Student: How does a nanobody grip a helical surface where greasy side chains lie among charged ones, given that covering a charge strips away its water? The target is the VHS domain of vacuolar protein sorting-associated protein 27 from Candida glabrata.

Target: SESIPNGELNLPVALEISDILRSRRIAPKDGMRCLKKRITNTTNNPNTQLSSWKLVEICIKNGGIPFLREICSREFMDTMEHTILKYDDSDEVVELVTTMLYELYLAFQNDSQLNYVSRVYDKLRQRGVKFP

Starting nanobody: EVQLVESGGGVVQPGRSLRLSCAASGFTFSDYFMHWVRQAPGKGLEWIGNIYLGGNTRYNPSLKSLVTISRDDSTNTLYLQMNSLRAEDTAIYYCARSEGILLGGRIGDNYFDYWGKGTLVTVSS

Backbone model:
């Protein structure tokens, strides 16, 4: 849950959440949807947007490959795209989310079941979004 | 039991090429991201590169022109091809496994859950 008004991330709690995902104590799809709901509920608060995406960052580093596949779903990728297009390229949120998308693209671009990541990446590149 | 066993190290002359192998067992090799890391005598760990499930590779920018990483999922084997070896390439070379994507280029920024014991490469005339 969101408890820090200035957008700071509680690192011990975030790491515990990522461990719960990796151990599959919750279903990967449910974990993805919880993160999506947190992001969509905070779209009008830049500090909580940033902290929510930093939580996503920790989870994709540690949450395991089944969770990563859910992050690559159309449902979550649309949320990433919307976030990237909502803010200026120099915004810290955009920089973080574009970096995550690029790495997911590299990780899964040749996976025939997850090629939607490549479509989102290509679409954003064609619109002038800067990737690493 | 997860095991990663490197092989192919030894003494080689400067300017030569060498291919290292990492045999994987105890897990579904095709489901994991794989990395090469080295440690020169008296130095810290240096990330060489990785290979993602789809075959895309990332490399340490300082080594990109000298190394190639590949995987053979049918034999559960990870490879490191090194060309134009120099004395400074003398190191213990490790393979490592991860379940997370790489964000940042430092080893401390990434989660490696299993490591091999390493294979020594000595570049010497």
């Amino acid at each position: 849950s969101e408890s820090i008004p200035n957008g700071e991330l509680n690192l011990p709690v975030a790491l515990e959440i990522s461990d719960i995902l990796r151990s599959r104590r919750i279903a990967p799809k449910d974990g993805m949807r919880c993160l999506k709901k947190r992001i969509t509920n905070t779209t009008n608060n830049p500090n909580t947007q940033l902290s929510s995406w930093k939580l996503v960052e920790i989870c994709i580093k540690n949450g395991g490959i089944p969770f990563l596949r859910e992050i690559c779903s159309r449902e979550f990728m649309d949320t990433m795209e919307h976030t990237i297009l909502k803010y200026d390229d120099s915004d810290e949120v955009v920089e973080l989310v574009t970096t995550m998308l690029y790495e997911l693209y590299l990780a899964f671009q040749n996976d025939s079941q997850l090629n939607y990541v490549s479509r989102v990446y290509d679409k954003l590149r064609q619109r002038g979004v800067k990737f690493p | 039991e997860v095991q990663l066993v490197e092989s192919g190290g030894g003494v080689v002359q400067p300017g030569r090429s060498l291919r290292l192998s990492c045999a994987a067992s105890g897990f579904t090799f095709s489901d994991y991201f794989m990395h090469w890391v080295r440690q020169a005598p008296g130095k810290g760990l240096e990330w060489i590169g990785n290979i993602y499930l789809g075959g895309n590779t990332r490399y340490n920018p300082s080594l990109k022109s000298l190394v190639t990483i590949s995987r053979d999922d049918s034999t559960n084997t990870l490879y490191l091809q090194m060309n134009s070896l120099r004395a400074e390439d003398t190191a213990i070379y490790y393979c490592a496994r991860s379940e997370g994507i790489l964000l940042g280029g430092r080893i401390g920024d990434n989660y490696f859950d299993y490591w091999g014991k390493g294979t020594l490469v000595t570049v010497s005339s």

Tutor: It has to match both shape and chemistry. All the structures and outcomes we discuss are computed predictions, with no experiment behind them. Numbering runs sequentially along each chain, without an antibody scheme.

Student: The first trial changes the binder's aspartate 31 to valine and tyrosine 32 to tryptophan, in CDR1. Both original residues graze target Ile65. What happens?

Tutor: The variant ranks far worse than the start, which remains the working design. No reliable pose emerges, and such light original contacts don't explain why.

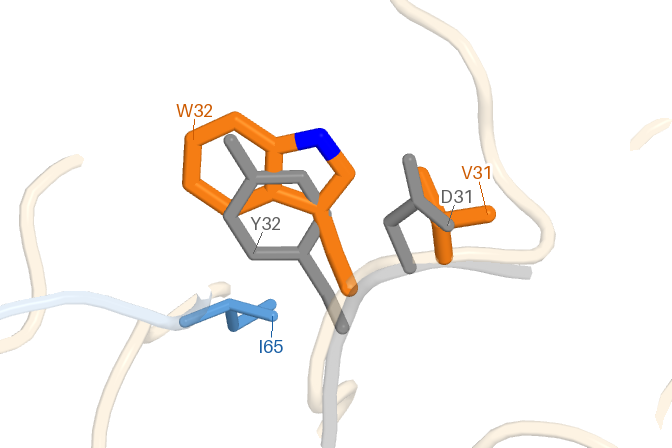
Aspartate 31 to valine and tyrosine 32 to tryptophan near target Ile65, with old side chains gray, new ones orange and target residues blue. Only one of the repeated predictions is pictured each time, with dashes for its possible hydrogen bonds; some don't hold up in repeat predictions, and the text doesn't count them.

Student: What about glycine 54 to glutamine in CDR2? The glycine backbone hydrogen-bonds to target Asn110.

Tutor: Predicted binding is stronger, and the substitution is kept. Gln54 lies against target Asn110 and Asp111. Covering that loop may outweigh the loss of hydrogen bonds from binder Tyr52 and Asn56 to target Glu103 and Gln109, respectively.

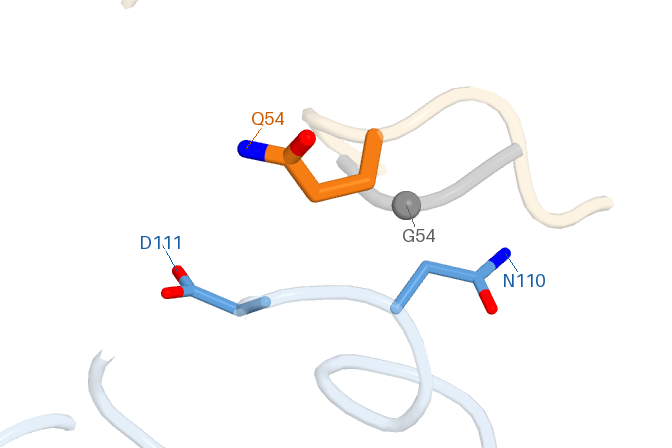
Glycine 54 to glutamine beside target Asn110 and Asp111.

Student: Next come leucine 53 to phenylalanine in CDR2, and leucine 102 to arginine and leucine 103 to tyrosine in CDR3. Leu53 meets target Ile65, Leu102 brushes target Glu103, and Leu103 nestles among target Glu57, Lys61, Met100 and Glu103.

Tutor: They underperform badly in silico and are dropped. The binder cannot be placed confidently. Larger side chains may crowd the helices, but no single substitution can be blamed.

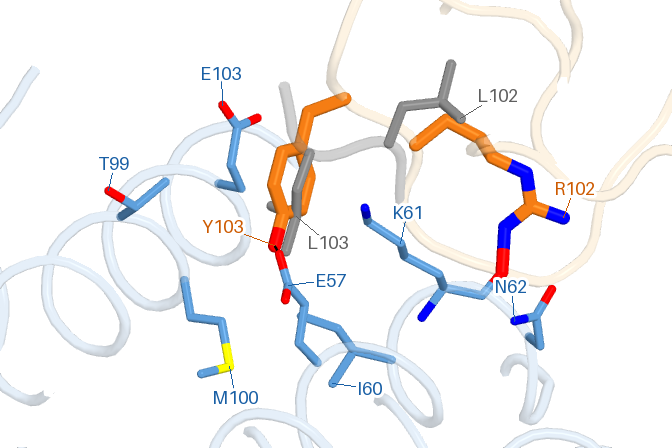
Leucine 103 to tyrosine and leucine 102 to arginine, with target Glu57, Lys61, Met100 and Glu103.

Student: And glutamine 54 to serine, glutamate 99 to asparagine and leucine 103 to histidine? Gln54 and Leu103 sit as described, while Glu99, in CDR3, rests on target Gly64.

Tutor: The ranking hardly moves, so the working design stays. Ser54 hydrogen-bonds to target Leu106, Ala107 and Asn110, Asn99 to target Gly64, and His103 to target Glu57, Lys61 and Met100. These bonds may only repay the cost of taking polar groups out of water.

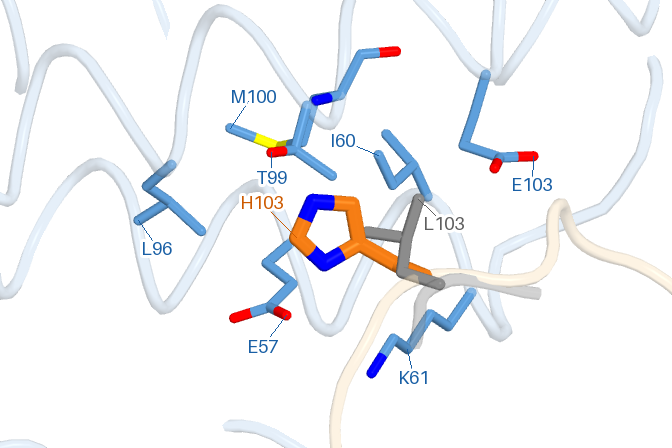
Leucine 103 to histidine among target Glu57, Lys61, Thr99 and Met100.

Student: What of glutamine 54 to leucine with arginine 58 to histidine? Gln54 covers the target loop, and Arg58, also in CDR2, forms a salt bridge with target Glu103 and touches target Leu106.

Tutor: Predicted affinity decreases, and neither is kept. Leu54 still meets target Asn110 and Asp111, while His58 replaces the bridge with a hydrogen bond. Either grease against a polar loop or the lost charge could be responsible.

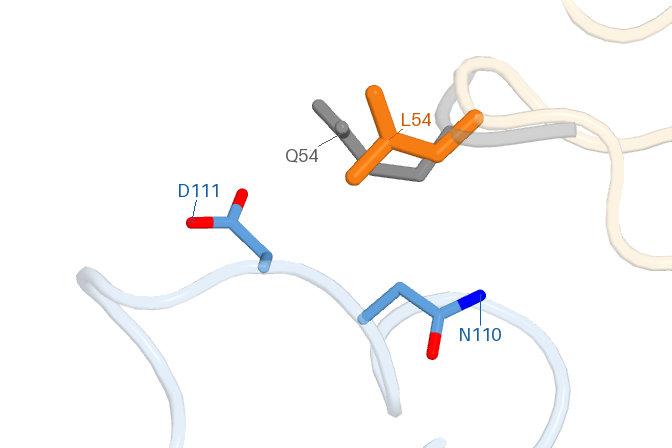
Glutamine 54 to leucine beside target Asn110 and Asp111.

Student: In CDR3, Tyr111 leans on target Lys61. How does tyrosine 111 to asparagine fare?

Tutor: It is level by the score, so tyrosine stays. Asn111 only skims target Lys61 and Asn62, suggesting that the ring's contact contributes little.

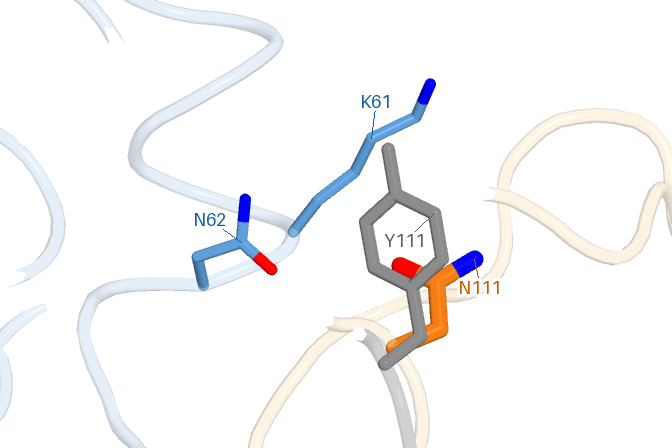
Tyrosine 111 to asparagine near target Lys61 and Asn62.

Student: Then arginine 58 to lysine and glutamate 99 to aspartate? Arg58 pairs with target Glu103, and Glu99 touches target Gly64.

Tutor: This pair outperforms the working design in silico and is carried forward. Lys58 retains the salt bridge. Asp99 pairs with target Arg22, contacts target Gly64 and Ile65, and bonds backbone to backbone with the latter. Binder Asp113 also pairs with that arginine. The shorter acid may seat the loop more snugly, although its effect isn't isolated.

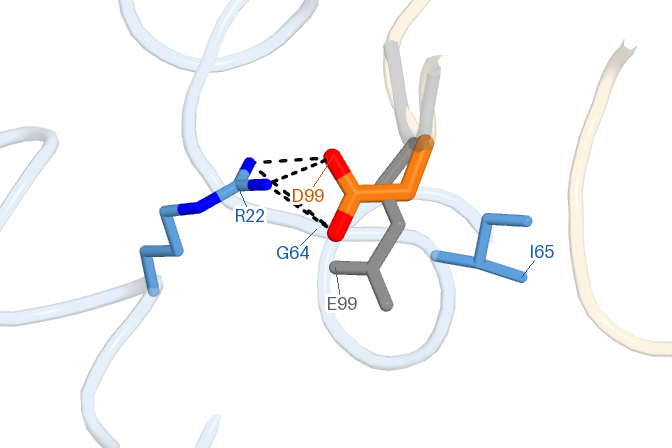
Glutamate 99 to aspartate with target Arg22, Gly64 and Ile65.

Student: Now tyrosine 52 to phenylalanine, lysine 58 to arginine and isoleucine 101 to phenylalanine. Tyr52 covers target Leu106 and Ala107, and Lys58 pairs with target Glu103. Ile101 fits against target Leu68, Leu104 and Ala107, with a backbone bond to target Ile60.

Tutor: The result is far inferior by the score and is discarded, with no dependable pose. Since earlier designs accommodate Arg58 and position 52 loses only a hydroxyl, I suspect that a ring at 101 overfills its hydrophobic niche.

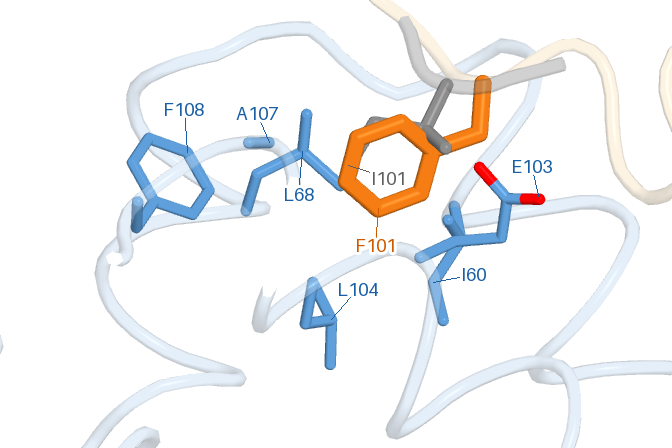
Isoleucine 101 to phenylalanine among target Ile60, Leu68, Leu104 and Ala107.

Student: How about phenylalanine 33 to methionine, asparagine 56 to phenylalanine and aspartate 99 to tyrosine? Phe33, in CDR1, covers target Ile65 and Leu68. Asn56 bonds to the target backbone at Leu106 and Ala107, and Asp99 pairs with target Arg22.

Tutor: Predicted binding is much weaker, so none is retained. The complex is too uncertain to read, but removing a packing ring, a hydrogen-bonding amide and a charge together plausibly costs too much.

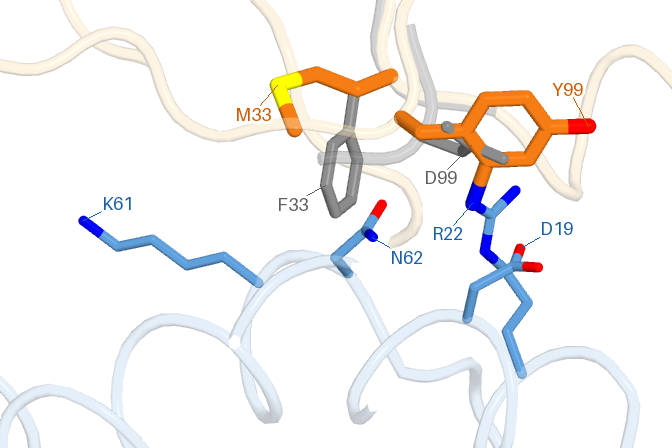
Aspartate 99 to tyrosine and phenylalanine 33 to methionine, with the old binder overlaid on the new pose near target Asp19, Arg22, Lys61 and Asn62.

Student: Another trial combines aspartate 99 to tyrosine, glycine 100 to tryptophan and asparagine 110 to aspartate. Asp99 has its salt bridge, Gly100 grazes target Ile60, Lys61 and Leu68, and the binder's Asn110 brushes target Leu15 and Asn62.

Tutor: It ranks far worse and is set aside. No trustworthy pose appears. Perhaps adjacent bulky rings cannot fit where CDR3 runs close to the target.

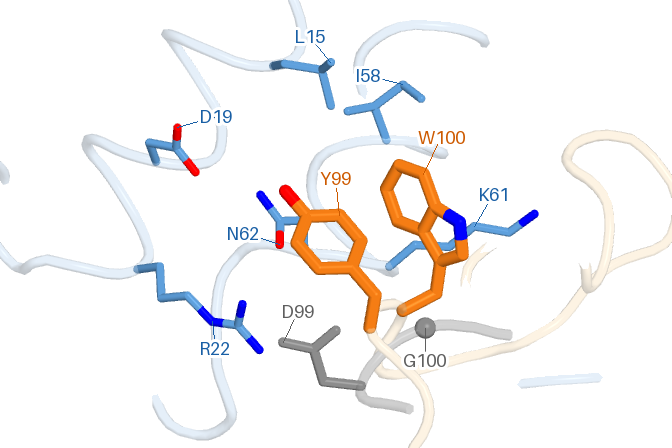
Aspartate 99 to tyrosine and glycine 100 to tryptophan, with the old binder overlaid on the new pose near target Leu15, Arg22 and Lys61.

Student: What about lysine 58 to glutamate, aspartate 99 to glutamate and tyrosine 111 to asparagine? Their current partners include target Glu103, Arg22 and Lys61, respectively.

Tutor: Predicted affinity is about unchanged, and the working design stands. Yet Glu58 faces a like charge in target Glu103, the bridges to target Arg22 vanish, and Asn111 makes only glancing contact. The contacts don't explain this tolerance, which cautions against calling those bridges essential.

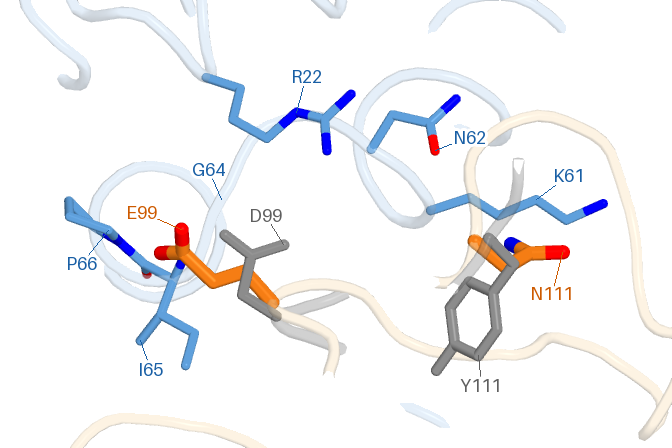
Aspartate 99 to glutamate and tyrosine 111 to asparagine, with target Arg22, Lys61 and Ile65.

Student: And aspartate 109 to isoleucine, at a CDR3 position with no lasting target contact?

Tutor: It ranks about the same and isn't adopted. Ile109 finds no partner either. The bridges to target Arg22 disappear, perhaps offset by a hydrogen bond from binder Asn56 to target Asn110.

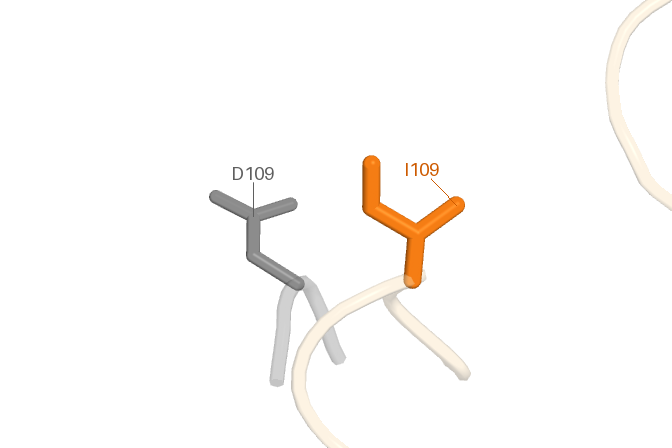
Aspartate 109 to isoleucine, with the old binder overlaid on the new pose and no target residue near enough to draw.

Student: What follows from glutamine 54 to glycine with aspartate 99 to glutamate? Gln54 touches target Asn110, and Asp99 engages target Arg22, Gly64 and Ile65.

Tutor: That combination underperforms in silico and is dropped. Glu99 keeps the salt bridge, and Gly54 offers a backbone bond to target Asn110. However, binder Ile101 loses target Leu68 and Ala107, and binder Leu103 loses target Met100, so looser hydrophobic packing may be the cost.

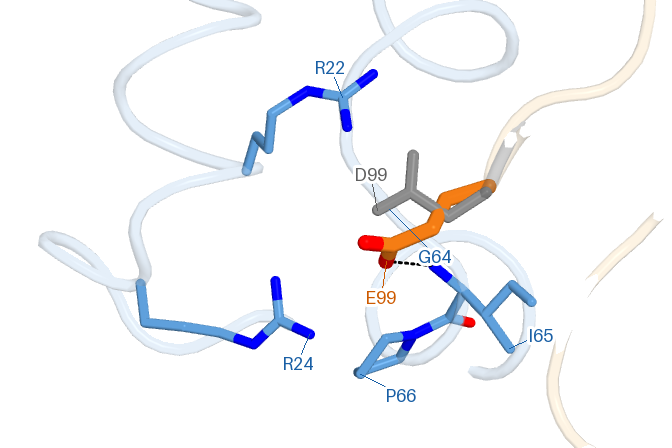
Aspartate 99 to glutamate beside target Arg22, Gly64 and Ile65.

Student: Next are isoleucine 107 to leucine and aspartate 109 to isoleucine. Neither CDR3 residue touches the target consistently.

Tutor: Predicted binding holds steady, and neither is kept. Leu107 remains unengaged and Ile109 just reaches target Leu15, as might be expected at the interface's fringe.

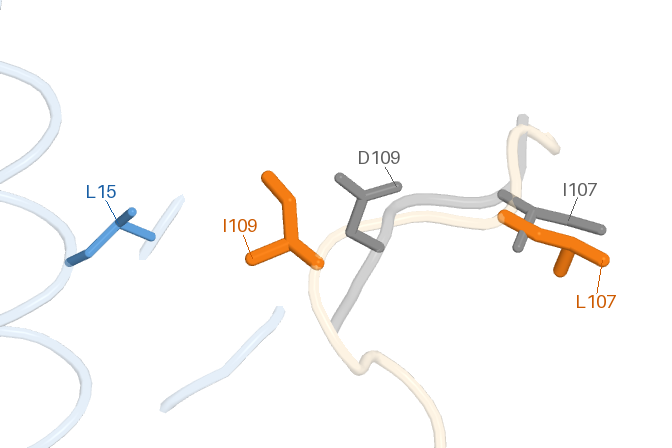
Aspartate 109 to isoleucine and isoleucine 107 to leucine, with target Leu15.

Student: How do tyrosine 52 to phenylalanine and glycine 104 to leucine fare? Tyr52 lies on target Leu106 and Ala107, while Gly104 has no regular partner.

Tutor: They roughly tie with the working design, which stays. Phe52 keeps the same contacts, so the hydroxyl looks dispensable. Binder Leu104 reaches target Thr99, Glu103 and Pro132, but binder Ile101 and Leu103 lose some packing, possibly cancelling the gain.

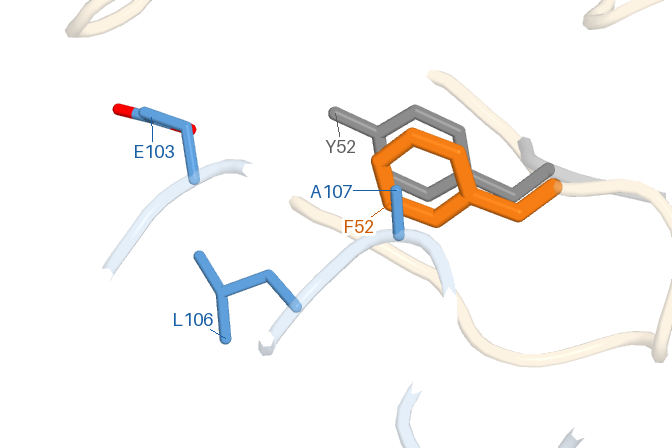
Tyrosine 52 to phenylalanine with target Glu103, Leu106 and Ala107.

Student: And phenylalanine 29 to leucine with glutamine 54 to glycine? Phe29, in CDR1, lacks a stable target contact, and Gln54 meets target Asn110.

Tutor: There is little difference by the score, so nothing carries forward. Leu29 stays unengaged and Gly54 scarcely reaches target Asn110. Glutamine's earlier advantage apparently depends on the surrounding sequence.

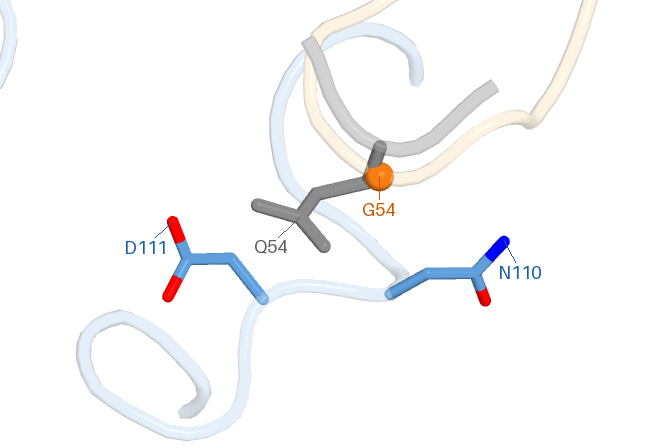
Glutamine 54 to glycine beside target Asn110 and Asp111.

Student: What of leucine 53 to glutamine, isoleucine 101 to asparagine and tyrosine 111 to glutamine? Leu53 touches target Ile65, Ile101 sits against target Leu68, Leu104 and Ala107, and Tyr111 meets target Lys61.

Tutor: Predicted affinity decreases sharply, and the set is rejected. No convincing pose remains. Amides probably suit these greasy contacts poorly, since they would give up water with few hydrogen bonds in return.

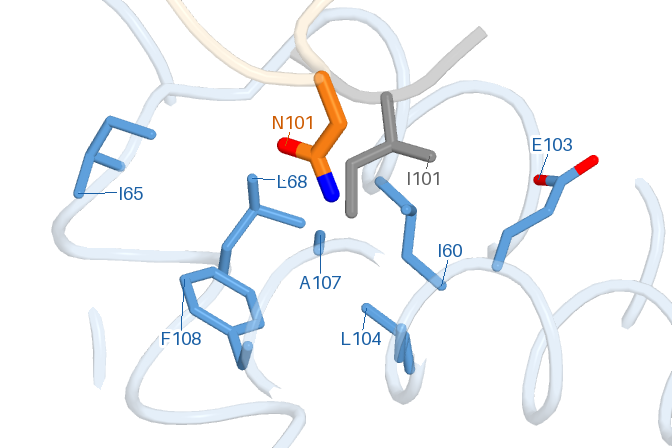
Isoleucine 101 to asparagine among target Ile60, Leu68, Leu104 and Ala107.

Student: Then phenylalanine 29 to isoleucine, glycine 108 to aspartate and aspartate 109 to isoleucine? Gly108, in CDR3, grazes target Lys61, and the others have no steady partner.

Tutor: This variant ranks better and becomes the working design. Asp108 forms a salt bridge with target Lys61, while Ile29 and Ile109 make no lasting contact. The new charge pair is the likeliest reason, especially as Ile109 alone makes little difference, but Asp108 is never tested separately.

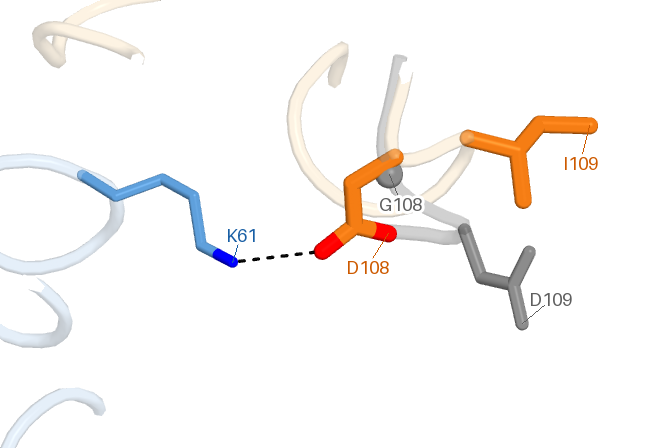
Glycine 108 to aspartate and aspartate 109 to isoleucine near target Lys61.

Student: Which design is best overall?

Tutor: That one, which is far superior to the start by the score. It carries Ile29, Gln54, Lys58, Asp99, Asp108 and Ile109, and its interface is predicted with confidence.

Final nanobody: EVQLVESGGGVVQPGRSLRLSCAASGFTISDYFMHWVRQAPGKGLEWIGNIYLQGNTKYNPSLKSLVTISRDDSTNTLYLQMNSLRAEDTAIYYCARSDGILLGGRIDINYFDYWGKGTLVTVSS

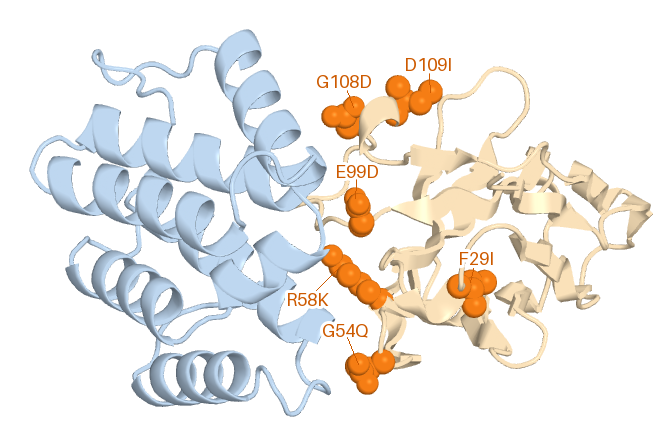
The whole final complex, with the target pale blue, the binder pale orange and side chains that differ from the start as orange spheres.

Student: So what does this target want from a binder?

Tutor: The predictions favor a hydrophobic center. Binder Phe33 and Leu53 cover target Ile65, and a ring at binder position 52 covers target Leu106 and Ala107. Medium aliphatic side chains suit binder positions 101 and 103, against target Leu68 and Met100, while CDR3 bonds backbone to backbone with target Ile60 and Ile65.

Around that center, they favor polar partners: binder Gln54 and Asn56 near target Asn110, a positive side chain at 58 for target Glu103, and aspartates at 99 and 108 for target Arg22 and Lys61. The bridges from 58 and 99 can sometimes be lost without a predicted penalty, and binder positions 107, 109 and 111 tolerate some change.

They disfavor combinations that put bulky rings at binder positions 99 to 103, or amides at 53 and 101, as well as valine and tryptophan at 31 and 32. Those warnings come from grouped substitutions, so each position's share remains uncertain.